# Edits to a minibinder against a RiboL-PSP-HEPN domain-containing protein

The target was a RiboL-PSP-HEPN domain-containing protein from Bacteroidota, or possibly one domain of it.

Target sequence: MARKAYTYDQLTNLISEDYAWRRKELKLINDQVSDKPSPIQSAALRFSVPILYAHWEGFVKKSTEIYLEYVAKKYLKHNELKPQFIALSLSKKLGNLEIKNLEEKAKTVEFLINELDKNSNILTTNVIQTKSNLKYHIFKEILFIIGINESKFSGYESLINDLVDARNNIAHGDFLRVDFNTYQIMFTEIQEVMASLKTEIENSALSEEYKLKKASA

Starting binder sequence: MYNYADEDLDKLSPEELISFLRGYRFALRNGPDHKDLREIAEGYFVYYMKRKGYTEEEAKEKFEAVINE

Predicted complex (target, then binder):
């Protein structure tokens, strides 16, 4: 049985399928939220926030795992990859190193030099961690792991953190009122972040941003 | 802790609470994080049903019955 490569078209199809499903469910929760003040509206606003968060967390985890798997299945040589992917590939062999003296530093450097011309085996299992608390600093860590620049997302830091804080307050039985306009802004803008993440992953795959850039001759 | 929404949610009858729960059934059965969402929803549902005179056990049984319809 022939081994199949993970193609760009397969990447985009998988992410688009997950994104489309989540948008359908987000429409269903938005349909539950009346624009008229009432006890039912108050209940709907409170219960829709955790569902909105769940789709944010789920999409980040799913889309970034798809991308990491895509990069891993290239089996590129270590010297072709950005350092974070090399670290994932070599993590088991690097995990027990103590780097307090020159001898251990030299052994680590020699090991890395000898591995550079070898094909990678990038670790993908349990690498992406949302920690059920996907605030911006955790999102930034995830973006770093997959080699995506977080600067395009820094304008959403307050939105992301506010969504997570609202979900946590509701989950703890806190009786925080969620006002309709605040919810509508969260609902709209978090989907903008999800769409932007989808685009950034697709662009990074197409432009091969996982590769180490070489200086021009 | 603010109790701002208690008065609004306290105005819901048991029938209204059940109807509301049914509207979110899709997310609570098979949606992302549905186990965590069920725990949150059950906590709120049990809390308000107890204020209407149900025991905790009765409220939990009713929650499960609605989810599994």
């Amino acid at each position: 049985m022939a081994r199949k490569a993970y193609t760009y078209d397969q990447l985009t199809n998988l992410i688009s399928e997950d994104y489309a499903w989540r948008r359908k469910e987000l429409k269903l929760i938005n349909d539950q939220v009346s624009d008229k003040p009432s006890p039912i509206q108050s209940a709907a606003l409170r219960f829709s926030v955790p569902i909105l968060y769940a789709h944010w967390e789920g999409f980040v985890k799913k889309s970034t795992e798809i991308y990491l798997e895509y990069v891993a299945k290239k089996y590129l040589k270590h010297n072709e990859l950005k350092p974070q992917f090399i670290a994932l590939s070599l993590s088991k062999k690097l995990g027990n190193l103590e780097i307090k003296n020159l001898e251990e530093k030299a052994k680590t450097v020699e090991f890395l030099i000898n591995e550079l011309d070898k094909n990678s085996n990038i670790l993908t299992t349990n690498v992406i961690q949302t920690k059920s608390n996907l605030k911006y600093h955790i999102f930034k860590e995830i973006l770093f792991i997959i080699g995506i620049n977080e600067s395009k997302f820094s304008g959403y830091e307050s939105l992301i953190n506010d969504l997570v804080d609202a979900r946590n307050n509701i989950a703890h039985g806190d009786f925080l009122r969620v006002d309709f306009n605040t919810y509508q802004i969260m609902f709209t803008e978090i989907q903008e972040v999800m769409a932007s993440l989808k685009t950034e992953i697709e662009n990074s795959a197409l432009s091969e941003e996982y590769k180490l850039k070489k200086a021009s001759a | 802790m603010y109790n701002y929404a208690d008065e609004d949610l306290d105005k819901l009858s048991p029938e209204e609470l059940i109807s509301f729960l049914r509207g979110y059934r899709f997310a609570l059965r098979n949606g992302p994080d549905h186990k965590d969402l069920r725990e949150i929803a059950e906590g709120y549902f049990v809390y308000y049903m107890k204020r209407k005179g149900y025991t905790e056990e009765e409220a939990k049984e009713k929650f499960e019955a609605v989810i599994n319809e």

All structures and outcomes described here were computed, and none was tested by experiment.

## 1. Glycine 31 to asparagine

Next to the starting design, the glycine 31 to asparagine mutant was predicted to bind far better. In a binder loop, Gly31 had only grazed target Glu25, whereas Asn31 hydrogen bonded to it. Binder Asn30 also gained a hydrogen bond to Glu25, while binder Pro32 left target Trp21, Ala54 and His55. An amide suits a carboxylate partner, but the loop's rearrangement may have mattered as much. This mutant became the incumbent.

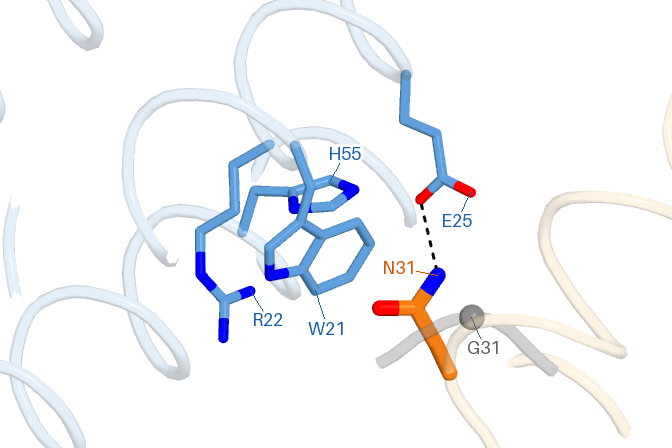
Glycine 31 to asparagine, with the old residue in gray, the new in orange, and target Trp21, Arg22, Glu25 and His55 in blue. Here and below, any dashes link polar atoms that lie close in one sampled model; the discussion ignores those that don't recur across predictions.

## 2. Asparagine 3 to phenylalanine and histidine 34 to asparagine

After the edits asparagine 3 to phenylalanine and histidine 34 to asparagine, the modelled binder held the target more loosely than the incumbent did. Both positions lay in loops. Phe3 only brushed target Gly173, where Asn3 had rested. Asn34 kept the histidine's hydrogen bond to target Glu57 but lost the one to the backbone of target Ala54. Either edit could have been responsible, and neither was kept.

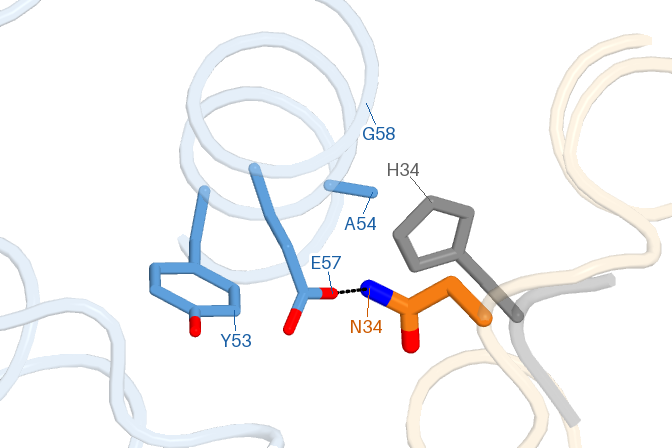
Histidine 34 to asparagine, with target Tyr53, Ala54, Glu57 and Gly58.

## 3. Glycine 23 to asparagine and leucine 37 to alanine

Changing glycine 23 to asparagine and leucine 37 to alanine was expected to raise affinity. In the binder's second helix, Gly23 had hydrogen bonded to target Gln32 through its backbone; Asn23 used its side chain and added packing. In the third helix, Ala37 stayed against target Pro50 and Ile51 but no longer reached Ala54.

Nearby, binder Asp33 gained a salt bridge to target Arg22, and binder His34 gained hydrogen bonds to target Glu25 and His55, while binder Asn30 and Asn31 lost theirs to Glu25. The smaller alanine may have let the loop settle differently, though neither edit was tried alone. Both were carried forward.

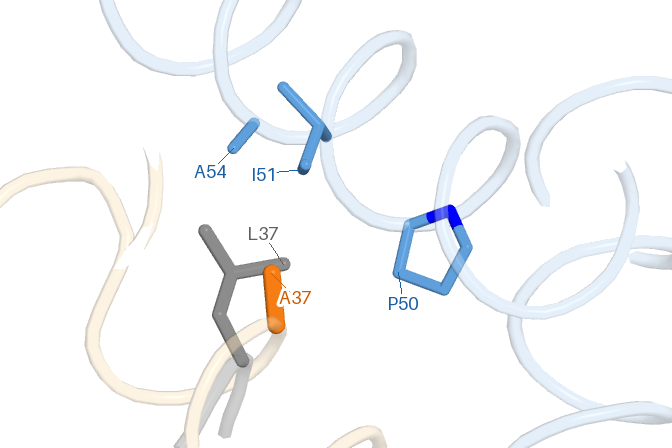
Leucine 37 to alanine, with target Pro50, Ile51 and Ala54.

## 4. Aspartate 8 to glutamate

The modelled complex suggested that changing aspartate 8 to glutamate left binding about the same. In the binder's first helix, Asp8 had lain against target Pro39 and Ser42, while the longer Glu8 only skimmed these and target Ser38 and Arg177. Keeping the negative charge may have been enough. The incumbent stayed.

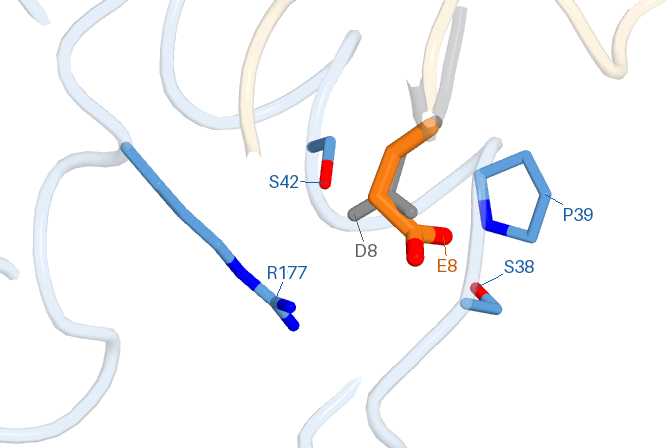
Aspartate 8 to glutamate, with target Ser38, Pro39, Ser42 and Arg177.

## 5. Tyrosine 24 to phenylalanine

Compared with the incumbent, the tyrosine 24 to phenylalanine mutant was predicted to bind worse. The ring, on the binder's second helix, still sat among target Ile29, Gln32, Phe47 and Ile51. Removing the hydroxyl, however, removed hydrogen bonds to target Ser48 and the backbone of target Ala44, which probably explained the cost in this setting. Tyr24 was retained.

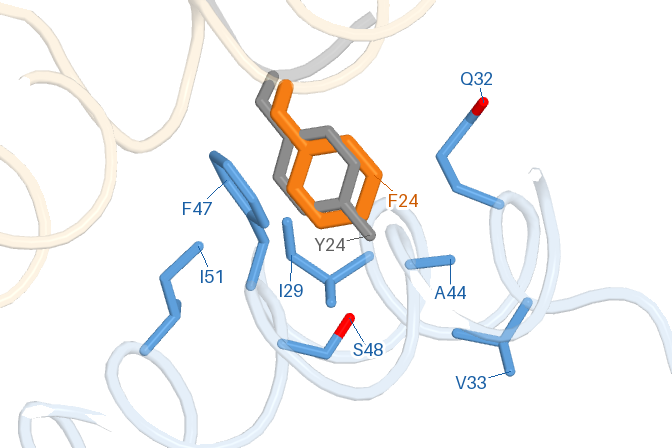
Tyrosine 24 to phenylalanine, with target Ile29, Gln32, Ala44, Phe47, Ser48 and Ile51.

## 6. Phenylalanine 20 to tyrosine and alanine 37 to lysine

With phenylalanine 20 changed to tyrosine and alanine 37 to lysine, the binder's predicted hold was far looser than the incumbent's. Tyr20, in the second helix, traded contact with target Ala43 for Gln32. Lys37 formed a salt bridge to target Glu25 but left Pro50. Both edits brought larger, more polar groups to a mostly nonpolar surface, which may have outweighed the new charge pair. Both were dropped.

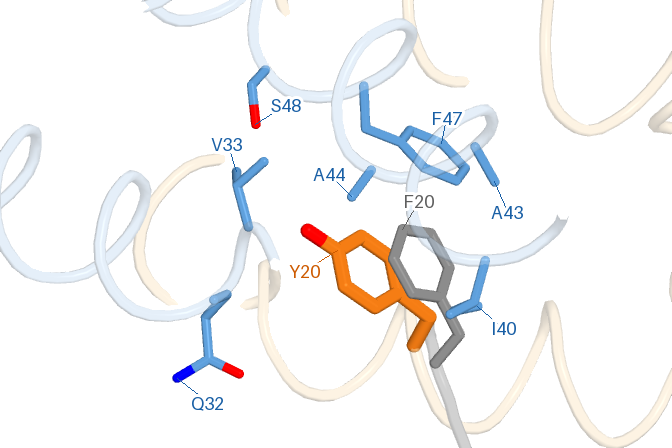
Phenylalanine 20 to tyrosine, with target Gln32, Ile40, Ala43, Ala44 and Phe47.

## 7. Phenylalanine 26 to tryptophan

The edit phenylalanine 26 to tryptophan was expected to lower affinity. From the binder's second helix, Phe26 had leaned on target Glu25, Leu28 and Ile29, and Trp26 no longer reached Ile29. The bulkier indole may have fitted awkwardly, though the contacts alone did not establish a cause. The incumbent was unchanged.

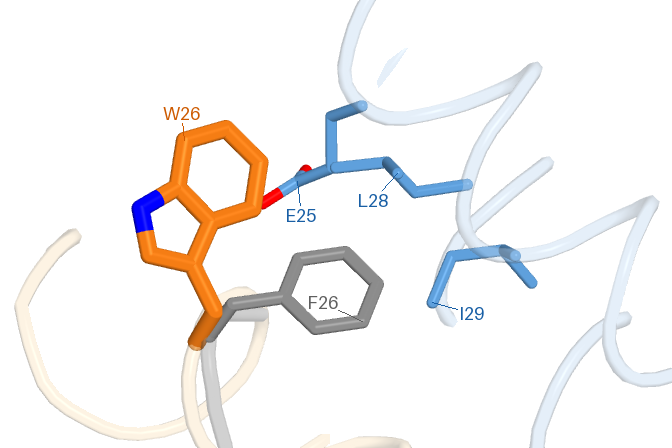
Phenylalanine 26 to tryptophan, with target Glu25, Leu28 and Ile29.

## 8. Asparagine 3 to threonine and alanine 27 to glycine

Modelling suggested that changing asparagine 3 to threonine and alanine 27 to glycine loosened binding greatly. Thr3, in the binder's opening loop, gained a hydrogen bond between its backbone and that of target Phe175. In the second helix, Gly27 kept only faint contact with target Glu25 and Ile51, where alanine had fitted closely. Glycine removes a methyl group and tends to destabilize helices, making it a plausible but unproven cause. Neither edit was kept.

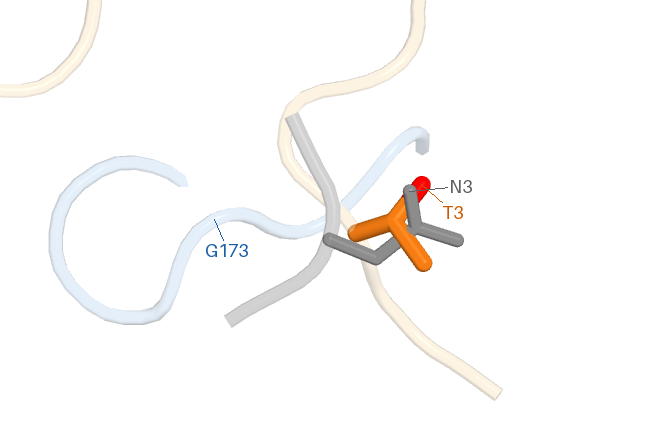
Asparagine 3 to threonine, with target Gly173.

## 9. Alanine 27 to arginine and tyrosine 44 to phenylalanine

Beside the incumbent, the mutant combining alanine 27 to arginine with tyrosine 44 to phenylalanine was predicted to bind far worse. Binder Arg27 made a salt bridge to target Glu25 but also pressed against nonpolar Leu28, Ile29 and Ile51. In the binder's third helix, Phe44 lacked the tyrosine's hydrogen bonds to target Arg46 and the backbone of target Ile170. Partly burying a charge may have been costly, although the two effects could not be separated. The pair was set aside.

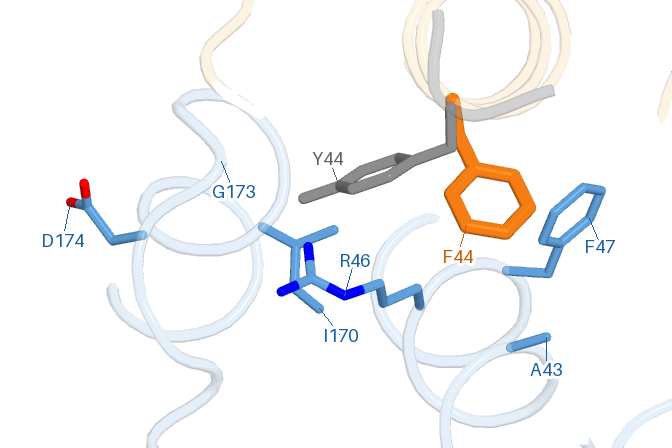
Tyrosine 44 to phenylalanine, with target Ala43, Arg46, Phe47 and Ile170.

## 10. Aspartate 8 to leucine and phenylalanine 26 to tyrosine

After the edits aspartate 8 to leucine and phenylalanine 26 to tyrosine, the binder was predicted to grip less firmly than the incumbent. Leu8 still met target Ser42 but gave up Pro39, along with a negative charge near target Arg177. Tyr26 left target Leu28 and Ile29 and scarcely reached Glu25. The changed polarity at either site might have been unfavorable, and the incumbent stood.

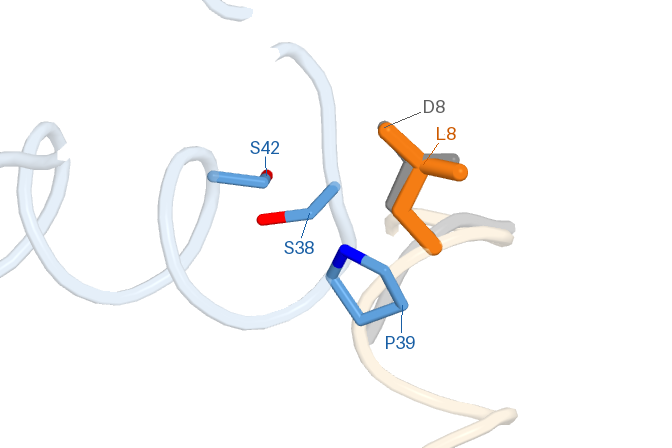
Aspartate 8 to leucine, with target Ser38, Pro39 and Ser42.

## 11. Tyrosine 44 to threonine

Changing tyrosine 44 to threonine was expected to leave affinity essentially intact. Binder Thr44 touched only target Phe47, giving up packing and hydrogen bonds with Arg46 and Ile170. Binder Asp36 gained a hydrogen bond to target Ser132, and binder Ile40 reached target Arg167, perhaps compensating. The tyrosine's bonds thus looked dispensable, which cast suspicion on Arg27 in mutant 9. The edit was not adopted.

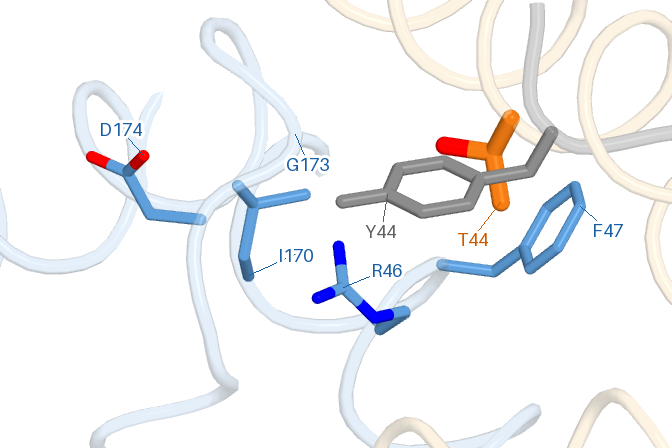
Tyrosine 44 to threonine, with target Arg46, Phe47 and Ile170.

## 12. Phenylalanine 20 to valine

The computed complex suggested that changing phenylalanine 20 to valine tightened binding relative to the incumbent. Binder Val20 lost contact with target Ile40 but kept Ala43, Ala44 and Phe47. Binder Leu17 and Leu21 now also met Phe47, although binder Asp6 lost its salt bridge to target Arg46. A compact nonpolar side chain probably let the second helix close around that ring. This mutant became the incumbent.

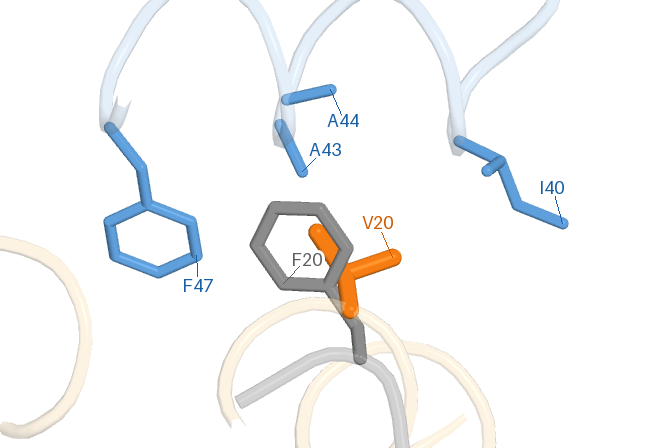
Phenylalanine 20 to valine, with target Ile40, Ala43, Ala44 and Phe47.

## 13. Alanine 27 to leucine

The alanine 27 to leucine mutant was predicted to bind about as well as the incumbent. Binder Leu27 remained on target Ile51 and added contact with Glu25, but its neighbor Phe26 came away from target Glu25, Leu28 and Ile29. The gain and loss may have cancelled. Ala27 was retained.

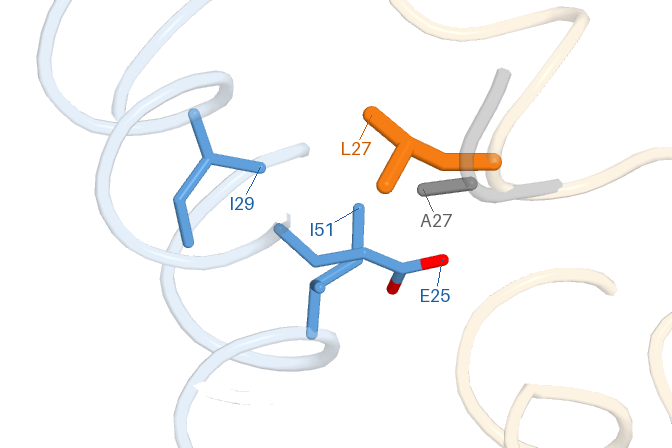
Alanine 27 to leucine, with target Glu25, Ile29 and Ile51.

## 14. Phenylalanine 26 to arginine

After phenylalanine 26 was changed to arginine, the modelled binder held on about as tightly as the incumbent. Arg26 found no lasting partner, so the ring's packing against target Glu25, Leu28 and Ile29 seemed dispensable here. A flexible, charged side chain may simply have turned toward water, which tryptophan does less readily. The edit was not carried forward.

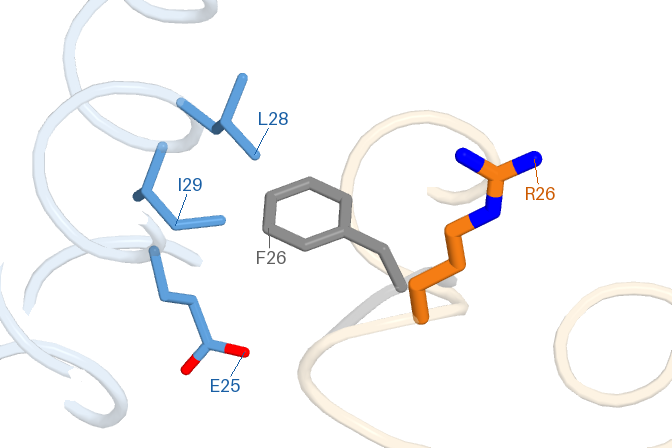
Phenylalanine 26 to arginine, with target Glu25, Leu28 and Ile29.

## 15. Leucine 28 to phenylalanine

The edit leucine 28 to phenylalanine was expected to have little effect on affinity. Both side chains reached target Ile51 from the binder's second helix, suggesting that either nonpolar shape served. The binder's opening loop gained contacts with target Leu176 and Arg177, while binder His34 lost its hydrogen bond to target His55. The incumbent remained.

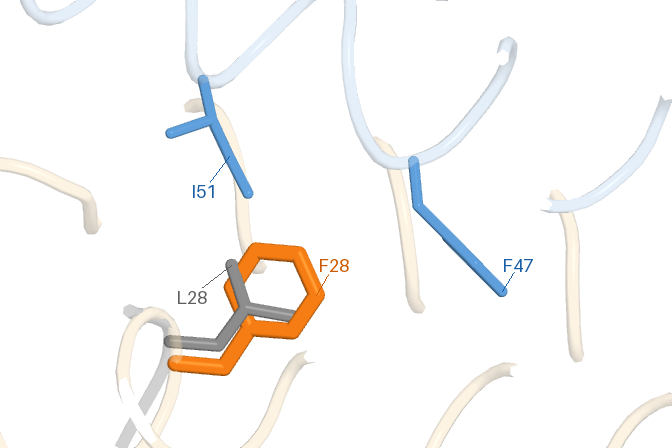
Leucine 28 to phenylalanine, with target Phe47 and Ile51.

## 16. Tyrosine 24 to phenylalanine alongside Val20

The model suggested that changing tyrosine 24 to phenylalanine, now in a binder carrying Val20, left binding about the same. The hydrogen bonds to target Ser48 and the Ala44 backbone vanished again, this time along with contact with Ile51. The contacts did not explain the difference from mutant 5, though the added packing around target Phe47 may have made the hydroxyl less important. Tyr24 was kept.

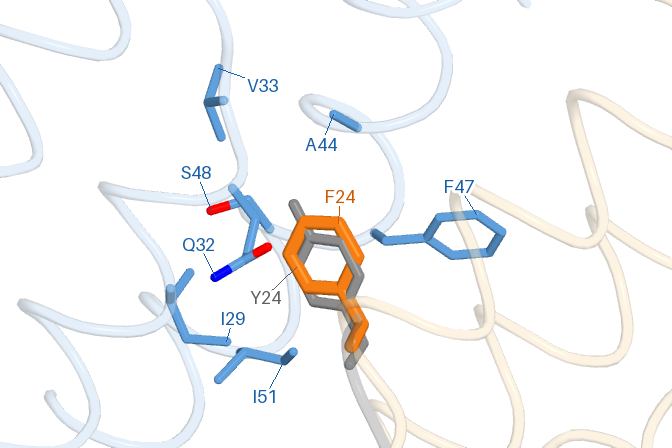
Tyrosine 24 to phenylalanine, with target Ile29, Gln32, Ala44, Phe47, Ser48 and Ile51.

## 17. Isoleucine 40 to methionine and alanine 41 to isoleucine

Next to the incumbent, the mutant combining isoleucine 40 to methionine with alanine 41 to isoleucine was predicted to bind about equally well. In the binder's third helix, Met40 kept target Arg167 and Ala171 but lost Pro50 and Ile170. Binder Ile41 extended beyond target Phe47 to Pro50 and Ile51. Packing appeared merely redistributed, and neither edit was kept.

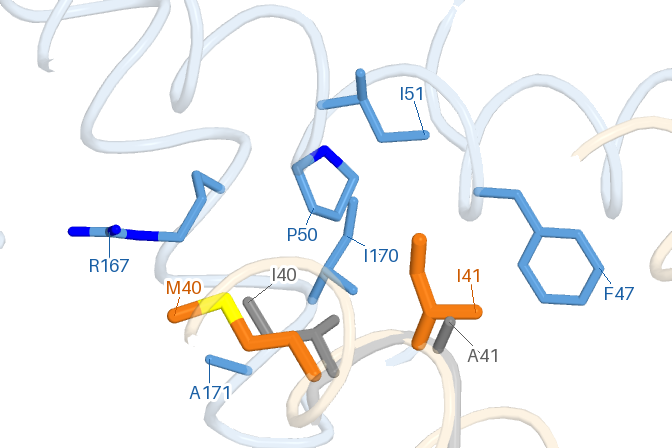
Isoleucine 40 to methionine and alanine 41 to isoleucine, with target Phe47, Pro50, Ile51, Arg167, Ile170 and Ala171.

## What this target wanted from a binder

The best design was mutant 12, predicted to bind far better than the start. It carried glycine 23 to asparagine, glycine 31 to asparagine, leucine 37 to alanine and phenylalanine 20 to valine.

Final binder sequence: MYNYADEDLDKLSPEELISVLRNYRFALRNNPDHKDAREIAEGYFVYYMKRKGYTEEEAKEKFEAVINE

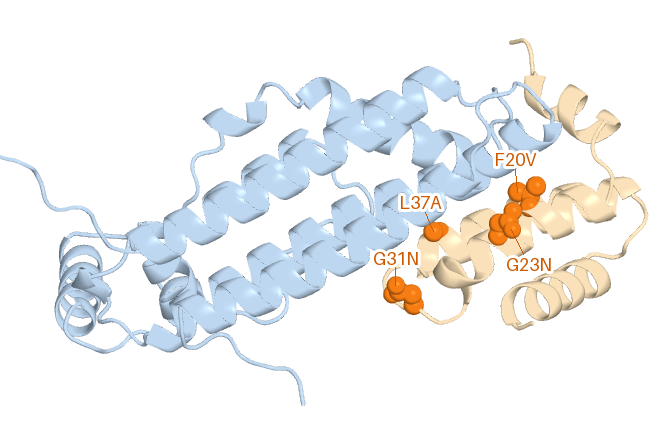
The final complex, with the target in pale blue, the binder in pale orange and side chains that differ from the start as orange spheres.

The predictions favored a close nonpolar fit around target Phe47, Pro50 and Ile51, supplied by binder positions 17, 20, 21, 24, 27, 28, 37, 40, 41 and 44. Compact side chains did well: valine at 20 and, within a paired edit, alanine at 37. At 24, tyrosine was the safer ring, although its hydroxyl helped in only one setting. Positions 28, 40, 41 and 44 tolerated alternatives.

Around that core, the predictions favored polar binder residues, with asparagine at 31 and, as part of a pair, at 23 facing target Gln32. Binder Asp8, Asp33 and His34 supplied partners for target Arg177, Arg22 and Glu25, respectively.

The predictions argued against tryptophan at binder position 26. Less certainly, because these edits came in pairs, they also disfavored glycine or arginine at 27, tyrosine at 20 or 26, leucine at 8 and lysine at 37. Both mutants that placed a positive charge against target Ile51 were predicted to bind far worse, despite gaining a salt bridge to target Glu25.